# Fitting a helical minibinder to a Lactobacillaceae prophage protein

The site on this Lactobacillaceae prophage protein mixes aliphatic and aromatic side chains with charged and polar ones along its helices. A binder has to shield the nonpolar surface from water without crowding it and without burying charges that have no partner. Every structure and binding effect described here is inferred by computation, not observed in an experiment.

Target sequence: MKKTKDLDELVFEAGSLVTSIDALDDFVYDYFVNKNIDHSEKLSGLITVIKQYAENHYTDIDDLNTFGGDEQ

Starting minibinder, 93 residues: VSILTLFRAIVDRLAALFRAPLEAELAAAGGDGGKKKRRRRRRRRFLSFMDLLEEFLDLLARSATGLDESVRREIQEQYEDFRSLKEELEALD

The two are predicted to dock like this:
């Protein structure tokens, strides 16, 4: 199905975004939090909210993809 | 893995996730006021996410004094690229 394939691509892109933000979180932890650099707690707080938003977006798109079969 | 490859991947994914649905909605939304309100609300939430990421990147660039000069320069370049993307997406709104 063309629509299902398009949604699969969007789910993949959203998952890749979440994975990339997870790696960014690891970078902030390794290079800022562990070194006690100024603003490290604010950076960690911002990336945590950013990750939650990305995970929510992934879940929203993935839920749309689950409607690809028989409905109701 | 390079942090700069990671930033580029994030920017590319955001553009893909935002630009394609927005362009399709703009093409379809010429006369549909009710669906336009819901699409406008979705766009506002996504742009708020991009505002938060911009604040993070700005703070990251300003806080990177302990990193190698090449890494600091590349973080600054990614910040500027992100701001350009954000301005482009806001113009579509």
């Amino acid at each position: 199905m063309k629509k299902t394939k398009d949604l699969d691509e969007l789910v993949f892109e959203a998952g890749s975004l979440v994975t990339s933000i997870d790696a960014l979180d690891d970078f902030v932890y390794d290079y800022f939090v562990n070194k006690n650099i100024d603003h490290s707690e604010k950076l960690s707080g911002l990336i945590t909210v950013i990750k939650q938003y990305a995970e929510n977006h992934y879940t929203d798109i993935d839920d749309l993809n689950t409607f690809g079969g028989d409905e109701q | 893995v390079s942090i700069l490859t990671l930033f580029r991947a994030i920017v590319d994914r955001l553009a893909a996730l935002f630009r394609a649905p927005l362009e399709a909605e703009l093409a379809a939304a010429g006369g549909d006021g009710g669906k336009k309100k819901r699409r406008r609300r979705r766009r506002r939430r996504f742009l708020s996410f991009m505002d938060l990421l911009e604040e993070f990147l700005d703070l990251l660039a300003r806080s990177a004094t302990g990193l190698d000069e090449s890494v600091r320069r590349e973080i600054q370049e990614q910040y500027e690229d992100f701001r350009s993307l954000k301005e482009e997406l806001e113009a579509l709104d």

In each round, a script mutates the working design, meaning the best design so far. Mutations are carried forward only when they improve on it. The starting design has no reliably predicted position on the target.

## Binder helices 1 and 2

Round 1 changes L to Y at position 6 and R to L at position 45. In the predictions, the pair appears neutral for binding. Helix 1 gains an aromatic ring and helix 2 loses a positive charge, but the binder's placement remains too uncertain to assign contacts.

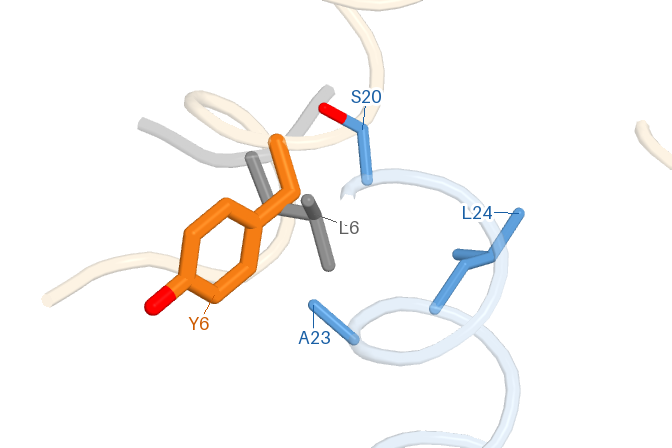
Binder L to Y at position 6 with target S20, A23 and L24, the old side chain in gray, the new one in orange and target residues in blue. Only one of the repeated predictions is pictured each time, with dashes for its possible hydrogen bonds; the text follows the consensus of the predictions, so the two can differ.

Round 2 changes L to Y at position 59 and S to Q at position 63. Of the two designs, the working design is the better predicted binder. Both helix 2 side chains become larger and end in polar groups, though without a dependable complex the cause of the decline is unknown.

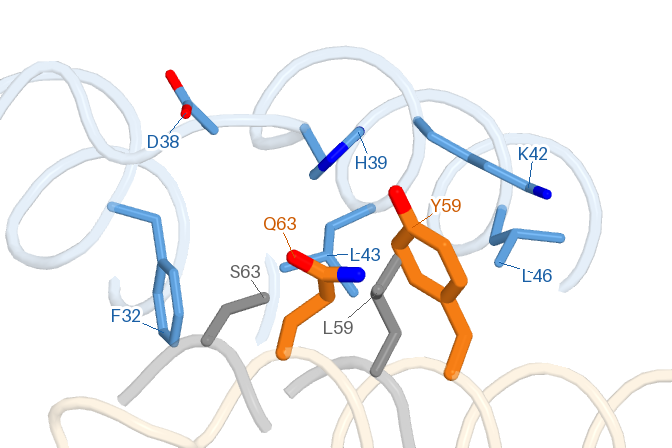
Binder L to Y at position 59 and S to Q at position 63, with target F32, H39, K42 and L43.

Round 3 changes L to E at position 52 and E to Y at position 55, which is expected to leave binding about as tight. The pair moves a negative charge roughly one turn along helix 2 and adds a ring, without settling the binder on the target.

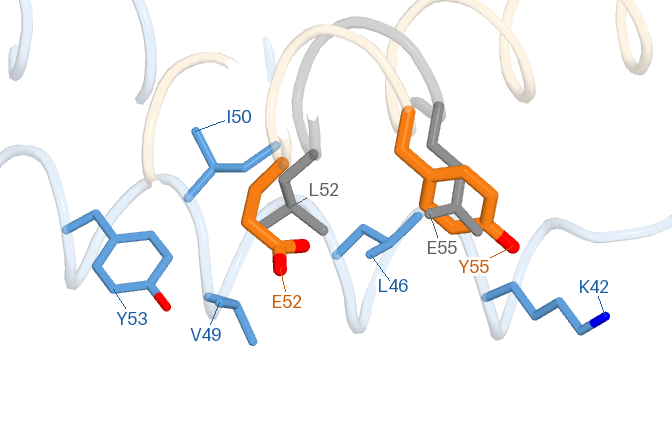
Binder L to E at position 52 and E to Y at position 55, with target K42, L46, V49 and Y53.

Round 4 changes L to S at position 59 and L to W at position 60, a pair predicted to be detrimental to binding. Adjacent leucines give way to a small hydroxyl side chain and a bulky indole. Neither has contacts certain enough to explain the loss.

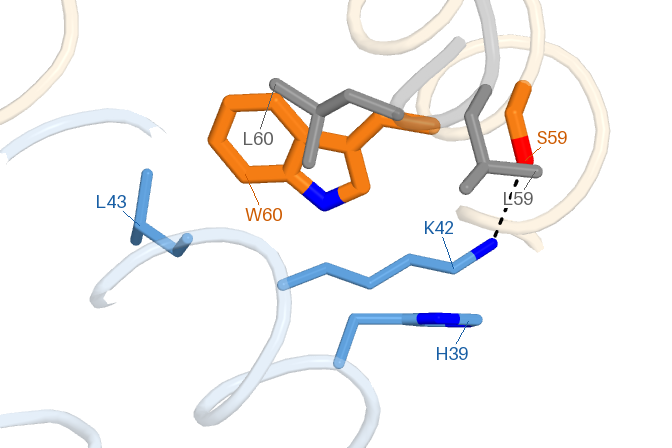
Binder L to S at position 59 and L to W at position 60, with target H39, K42 and L43 and the old binder overlaid on the new pose.

Round 5 changes F to M at position 46 and F to E at position 56. This appears to compromise modelled binding. Helix 2 loses two aromatic rings and gains a charge, which may remove useful nonpolar surface, although neither design docks convincingly.

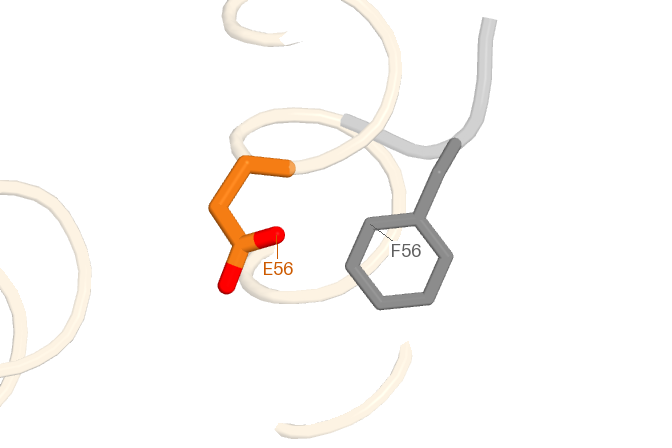
Binder F to E at position 56, with the old binder overlaid on the new pose and no target residue near enough to draw.

Round 6 changes I to M at position 3 and F to D at position 46. Neither the variant nor the working design is clearly the better predicted binder. A flexible side chain in helix 1 and an acid in helix 2 leave the docking unresolved, and the starting sequence remains the working design.

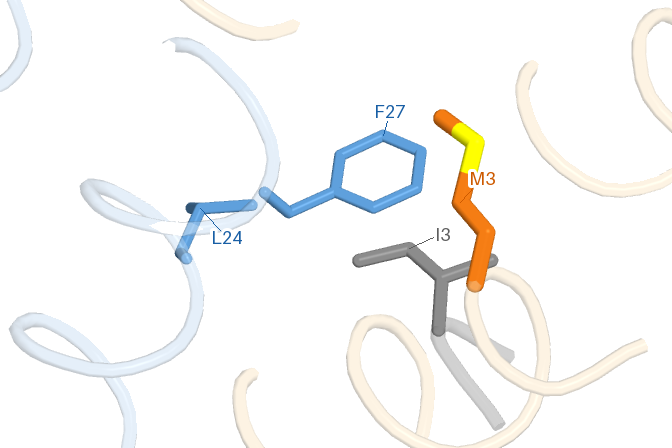
Binder I to M at position 3, with target L24 and F27.

Round 7 changes F to I at position 7 and F to M at position 49. The binder is predicted to hold the target far more tightly, and both mutations are carried forward. The complex is now well defined, with binder M49 lying against target L17, Y53 and A54, while binder I7 makes no consistent target contact. Flexible methionine may fit this nonpolar patch where a rigid ring cannot, and isoleucine may help the binder's own helices pack. The two contributions cannot be separated.

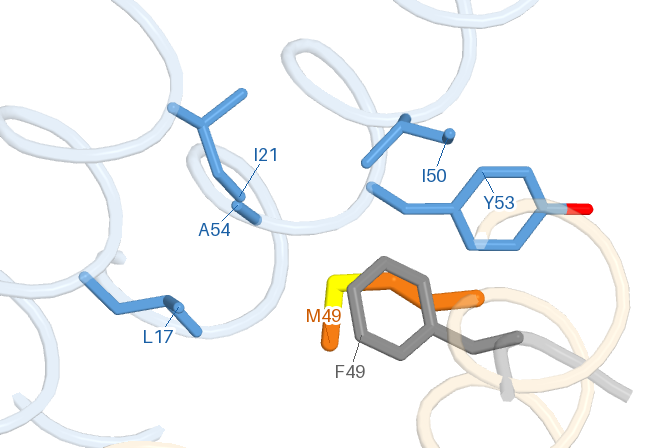
Binder F to M at position 49, with target L17, I21, I50, Y53 and A54.

## The nonpolar face from target F27 to Y53

Round 8 changes L to F at position 6 and L to R at position 52, which is predicted to be strongly detrimental to binding. Binder F6 keeps the leucine's contact with target A23 and adds L24 and F27. Binder R52 meets the same target residues as L52, namely V49, I50 and Y53, so a charge now lies on nonpolar surface, a plausible source of the loss. Elsewhere, binder A20 separates from target K5 and L10, and binder R42 from target D60.

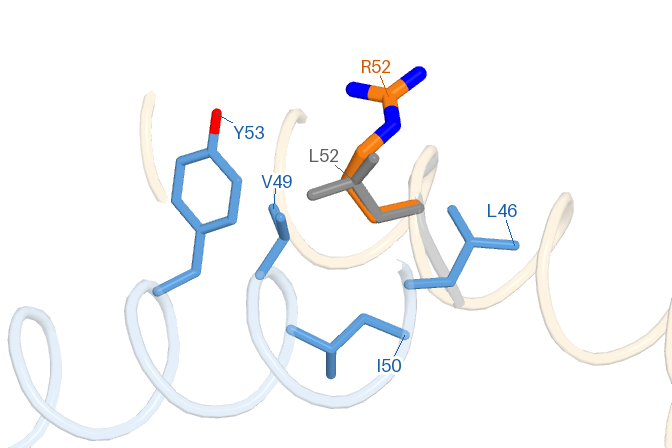
Binder L to R at position 52, with target L46, V49, I50 and Y53.

Round 9 changes F to L at position 56 and S to F at position 63. In the predictions, the pair appears to compromise binding severely. In the working design, binder F56 nestles among target L24, V28, L43, L46, I47 and I50, and binder S63 rests on target H39. The variant loses its defined placement altogether. Leucine may underfill that hydrophobic pocket, the new ring may crowd H39, or both.

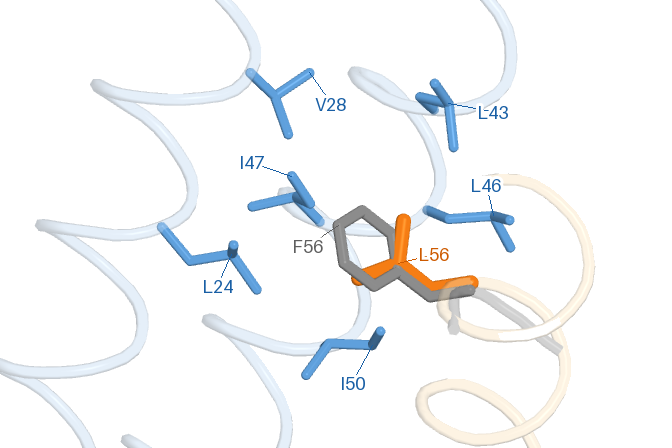
Binder F to L at position 56, with target L24, V28, L43, L46, I47 and I50.

Round 10 changes P to Y at position 21 and F to V at position 56. Of the two, the working design is expected to bind better. Binder V56 retains target L43, L46 and I47 but no longer reaches L24, V28 or I50, again suggesting an underfilled pocket. Binder P21 only grazes target L10, and Y21 finds no regular partner. Binder R45 and L67 gain contacts with target H57 and F32, respectively, while binder I10 loses target L17 and binder A20 loses target K5 and L10.

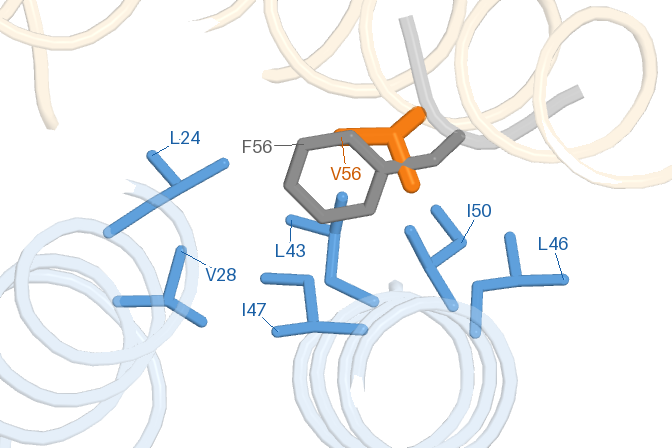
Binder F to V at position 56, with target L24, V28, L43, L46, I47 and I50.

Round 11 changes E to A at position 55 and L to F at position 60, which is predicted to leave the binder less tightly bound. Binder E55 forms a salt bridge with target K42 and leans on L46, whereas alanine merely brushes L46. Binder F60 adds target F27 to the leucine's contacts with F32 and L43. On helix 1, L6 gains target S20, but I3 loses target L24 and I10 loses target L17. The missing charge pair or a shift caused by the larger ring could account for the decline.

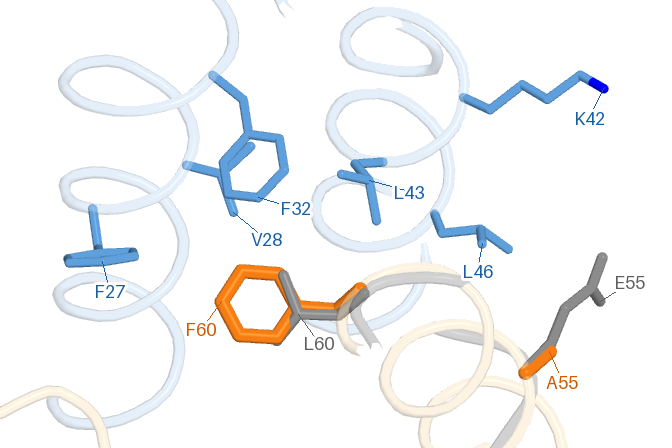
Binder E to A at position 55 and L to F at position 60, with target F27, F32, K42, L43 and L46.

Round 12 changes L to K at position 14 and L to E at position 59. The computed effect on binding is highly detrimental. Binder L14 covers target L17, and binder L59 lies against target H39, K42 and L43, but the variant can no longer be placed reliably. Although glutamate could in principle pair with K42, the cost of stripping water from two new charges may dominate.

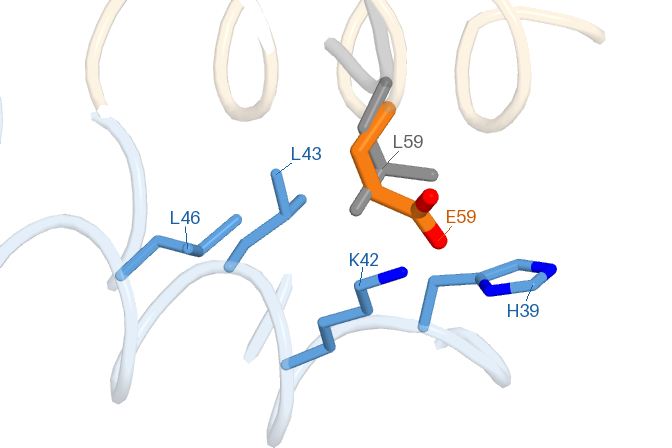
Binder L to E at position 59, with target H39, K42, L43 and L46.

Round 13 changes L to V at position 52 and F to V at position 56. This appears to weaken predicted binding greatly. The variant has no dependable docking, whereas V56 still allows one in round 10, where L52 is intact. Shortening both side chains probably thins the packing over target V49, I50 and Y53 as well as in the adjoining pocket. Valine also suits a helix less well than leucine does.

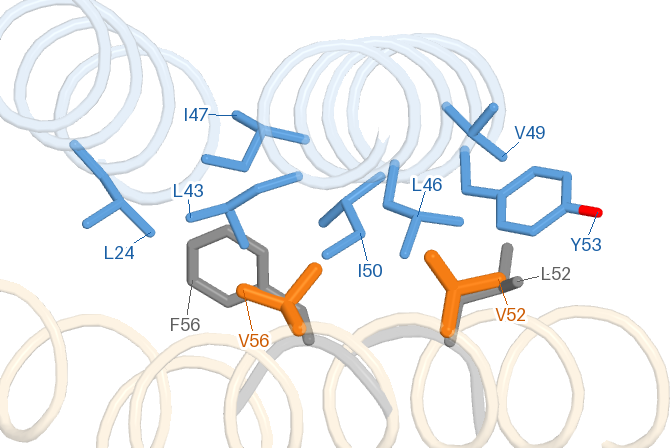
Binder L to V at position 52 and F to V at position 56, with target L24, L43, L46, V49, I50 and Y53.

## The target's terminal segments and the surface around its H57

Round 14 changes E to Q at position 23 and K to Q at position 35. Neither design stands out as the better predicted binder. Binder E23 only skims target K3 and T4, as binder K35 does target G68, and neither glutamine keeps a lasting contact. Binder A20 also loses target K5, and binder R42 loses target L64. These peripheral contacts seem to contribute little.

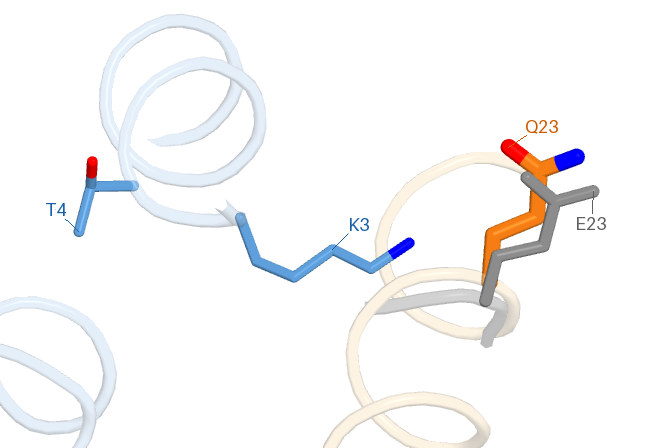
Binder E to Q at position 23, with target K3 and T4.

Round 15 changes S to P at position 2 and F to L at position 46. Binding is expected to tighten, and both mutations join the working design. Binder L46 touches target H57, as F46 does, and position 2 has no stable target contact in either design. Binder R42 now reaches target H57, and binder R45 reaches N56 and H57, while binder L53 and F56 lose target I50. The smaller leucine may let the arginines approach, and proline may suit the start of helix 1, but neither mutation is tested alone.

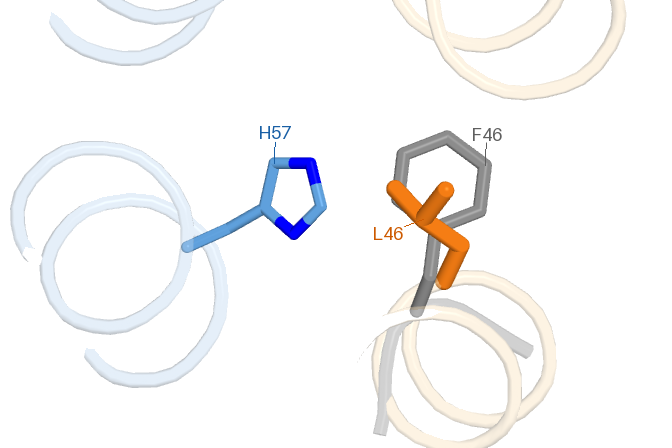
Binder F to L at position 46, with target H57.

Round 16 changes I to F at position 3 and L to Y at position 17, a pair predicted to harm binding. Binder F3 meets target L24 and F27, as I3 does. Binder L17 rests on target E13 and A14, whereas Y17 contacts L10, E13, H57 and I61 and hydrogen bonds to the L10 backbone. Binder I7 and L53 also gain target L24 and I50, respectively. The contacts become more extensive, so they do not explain the decline.

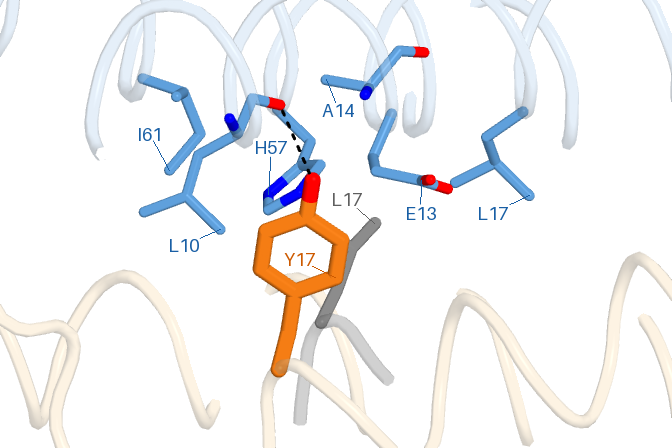
Binder L to Y at position 17, with target L10, E13, A14, H57 and I61.

Round 17 changes P to E at position 21 and E to R at position 23. In the predictions, the pair appears to boost binding, and both mutations are kept. Binder E21 lightly touches target H57 and I61, where P21 has no persistent contact, and binder R23 gives up the glutamate's faint contact with target T4. Such marginal changes explain little. Removing proline may steady helix 1, although its replacement in round 10, alongside V56, brings no net gain.

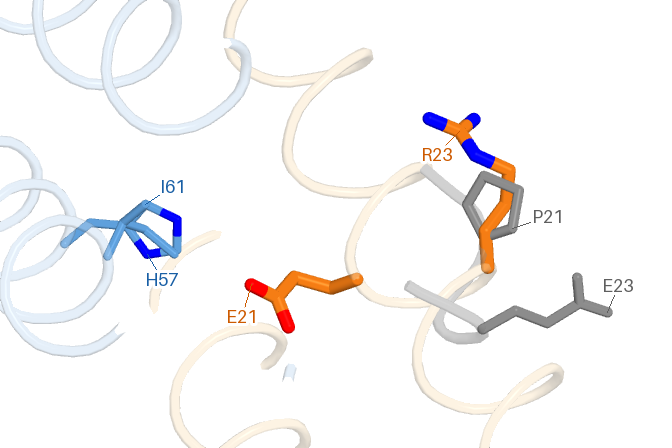
Binder P to E at position 21 and E to R at position 23, with target H57 and I61 and the old binder overlaid on the new pose.

## The interface as a whole

The best design overall comes from round 17 and carries P2, I7, E21, R23, L46 and M49. It is predicted to bind far better than the starting design, through a confidently modelled interface.

Final sequence: VPILTLIRAIVDRLAALFRAELRAELAAAGGDGGKKKRRRRRRRRLLSMMDLLEEFLDLLARSATGLDESVRREIQEQYEDFRSLKEELEALD

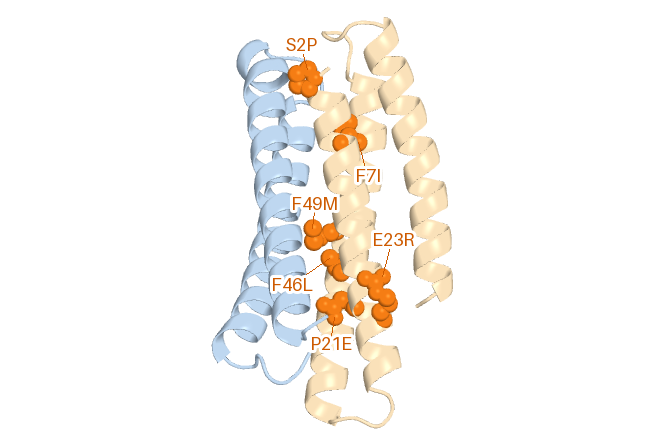
The final complex, with the target in pale blue, the binder in pale orange and side chains that differ from the start as orange spheres.

The predictions favor a continuous hydrophobic stripe on binder helix 2. It has a flexible methionine at position 49 against target L17, Y53 and A54, leucine at 52 over target V49 and I50, and phenylalanine at 56 among target L24, V28, L43 and L46. Leucines at 59 and 60 continue it around target L43. Binder I3, L6, I10, L14 and L17 form a second nonpolar stripe on helix 1, covering the target from E13 to F27.

Along the borders, the favored design uses complementary charges: binder E55 pairs with target K42, binder R13 with target E13, and binder R41 and R45 with target D60. It also has leucine at position 46 beside target H57, and isoleucine at position 7, where the starting design has rings.

The predictions argue against shrinking position 56, placing charges at positions 14, 52 or 59, and adding aromatic bulk merely to make more contacts. Because the mutations all come in pairs, each single-position preference remains an inference, with the most consistent support for keeping F56.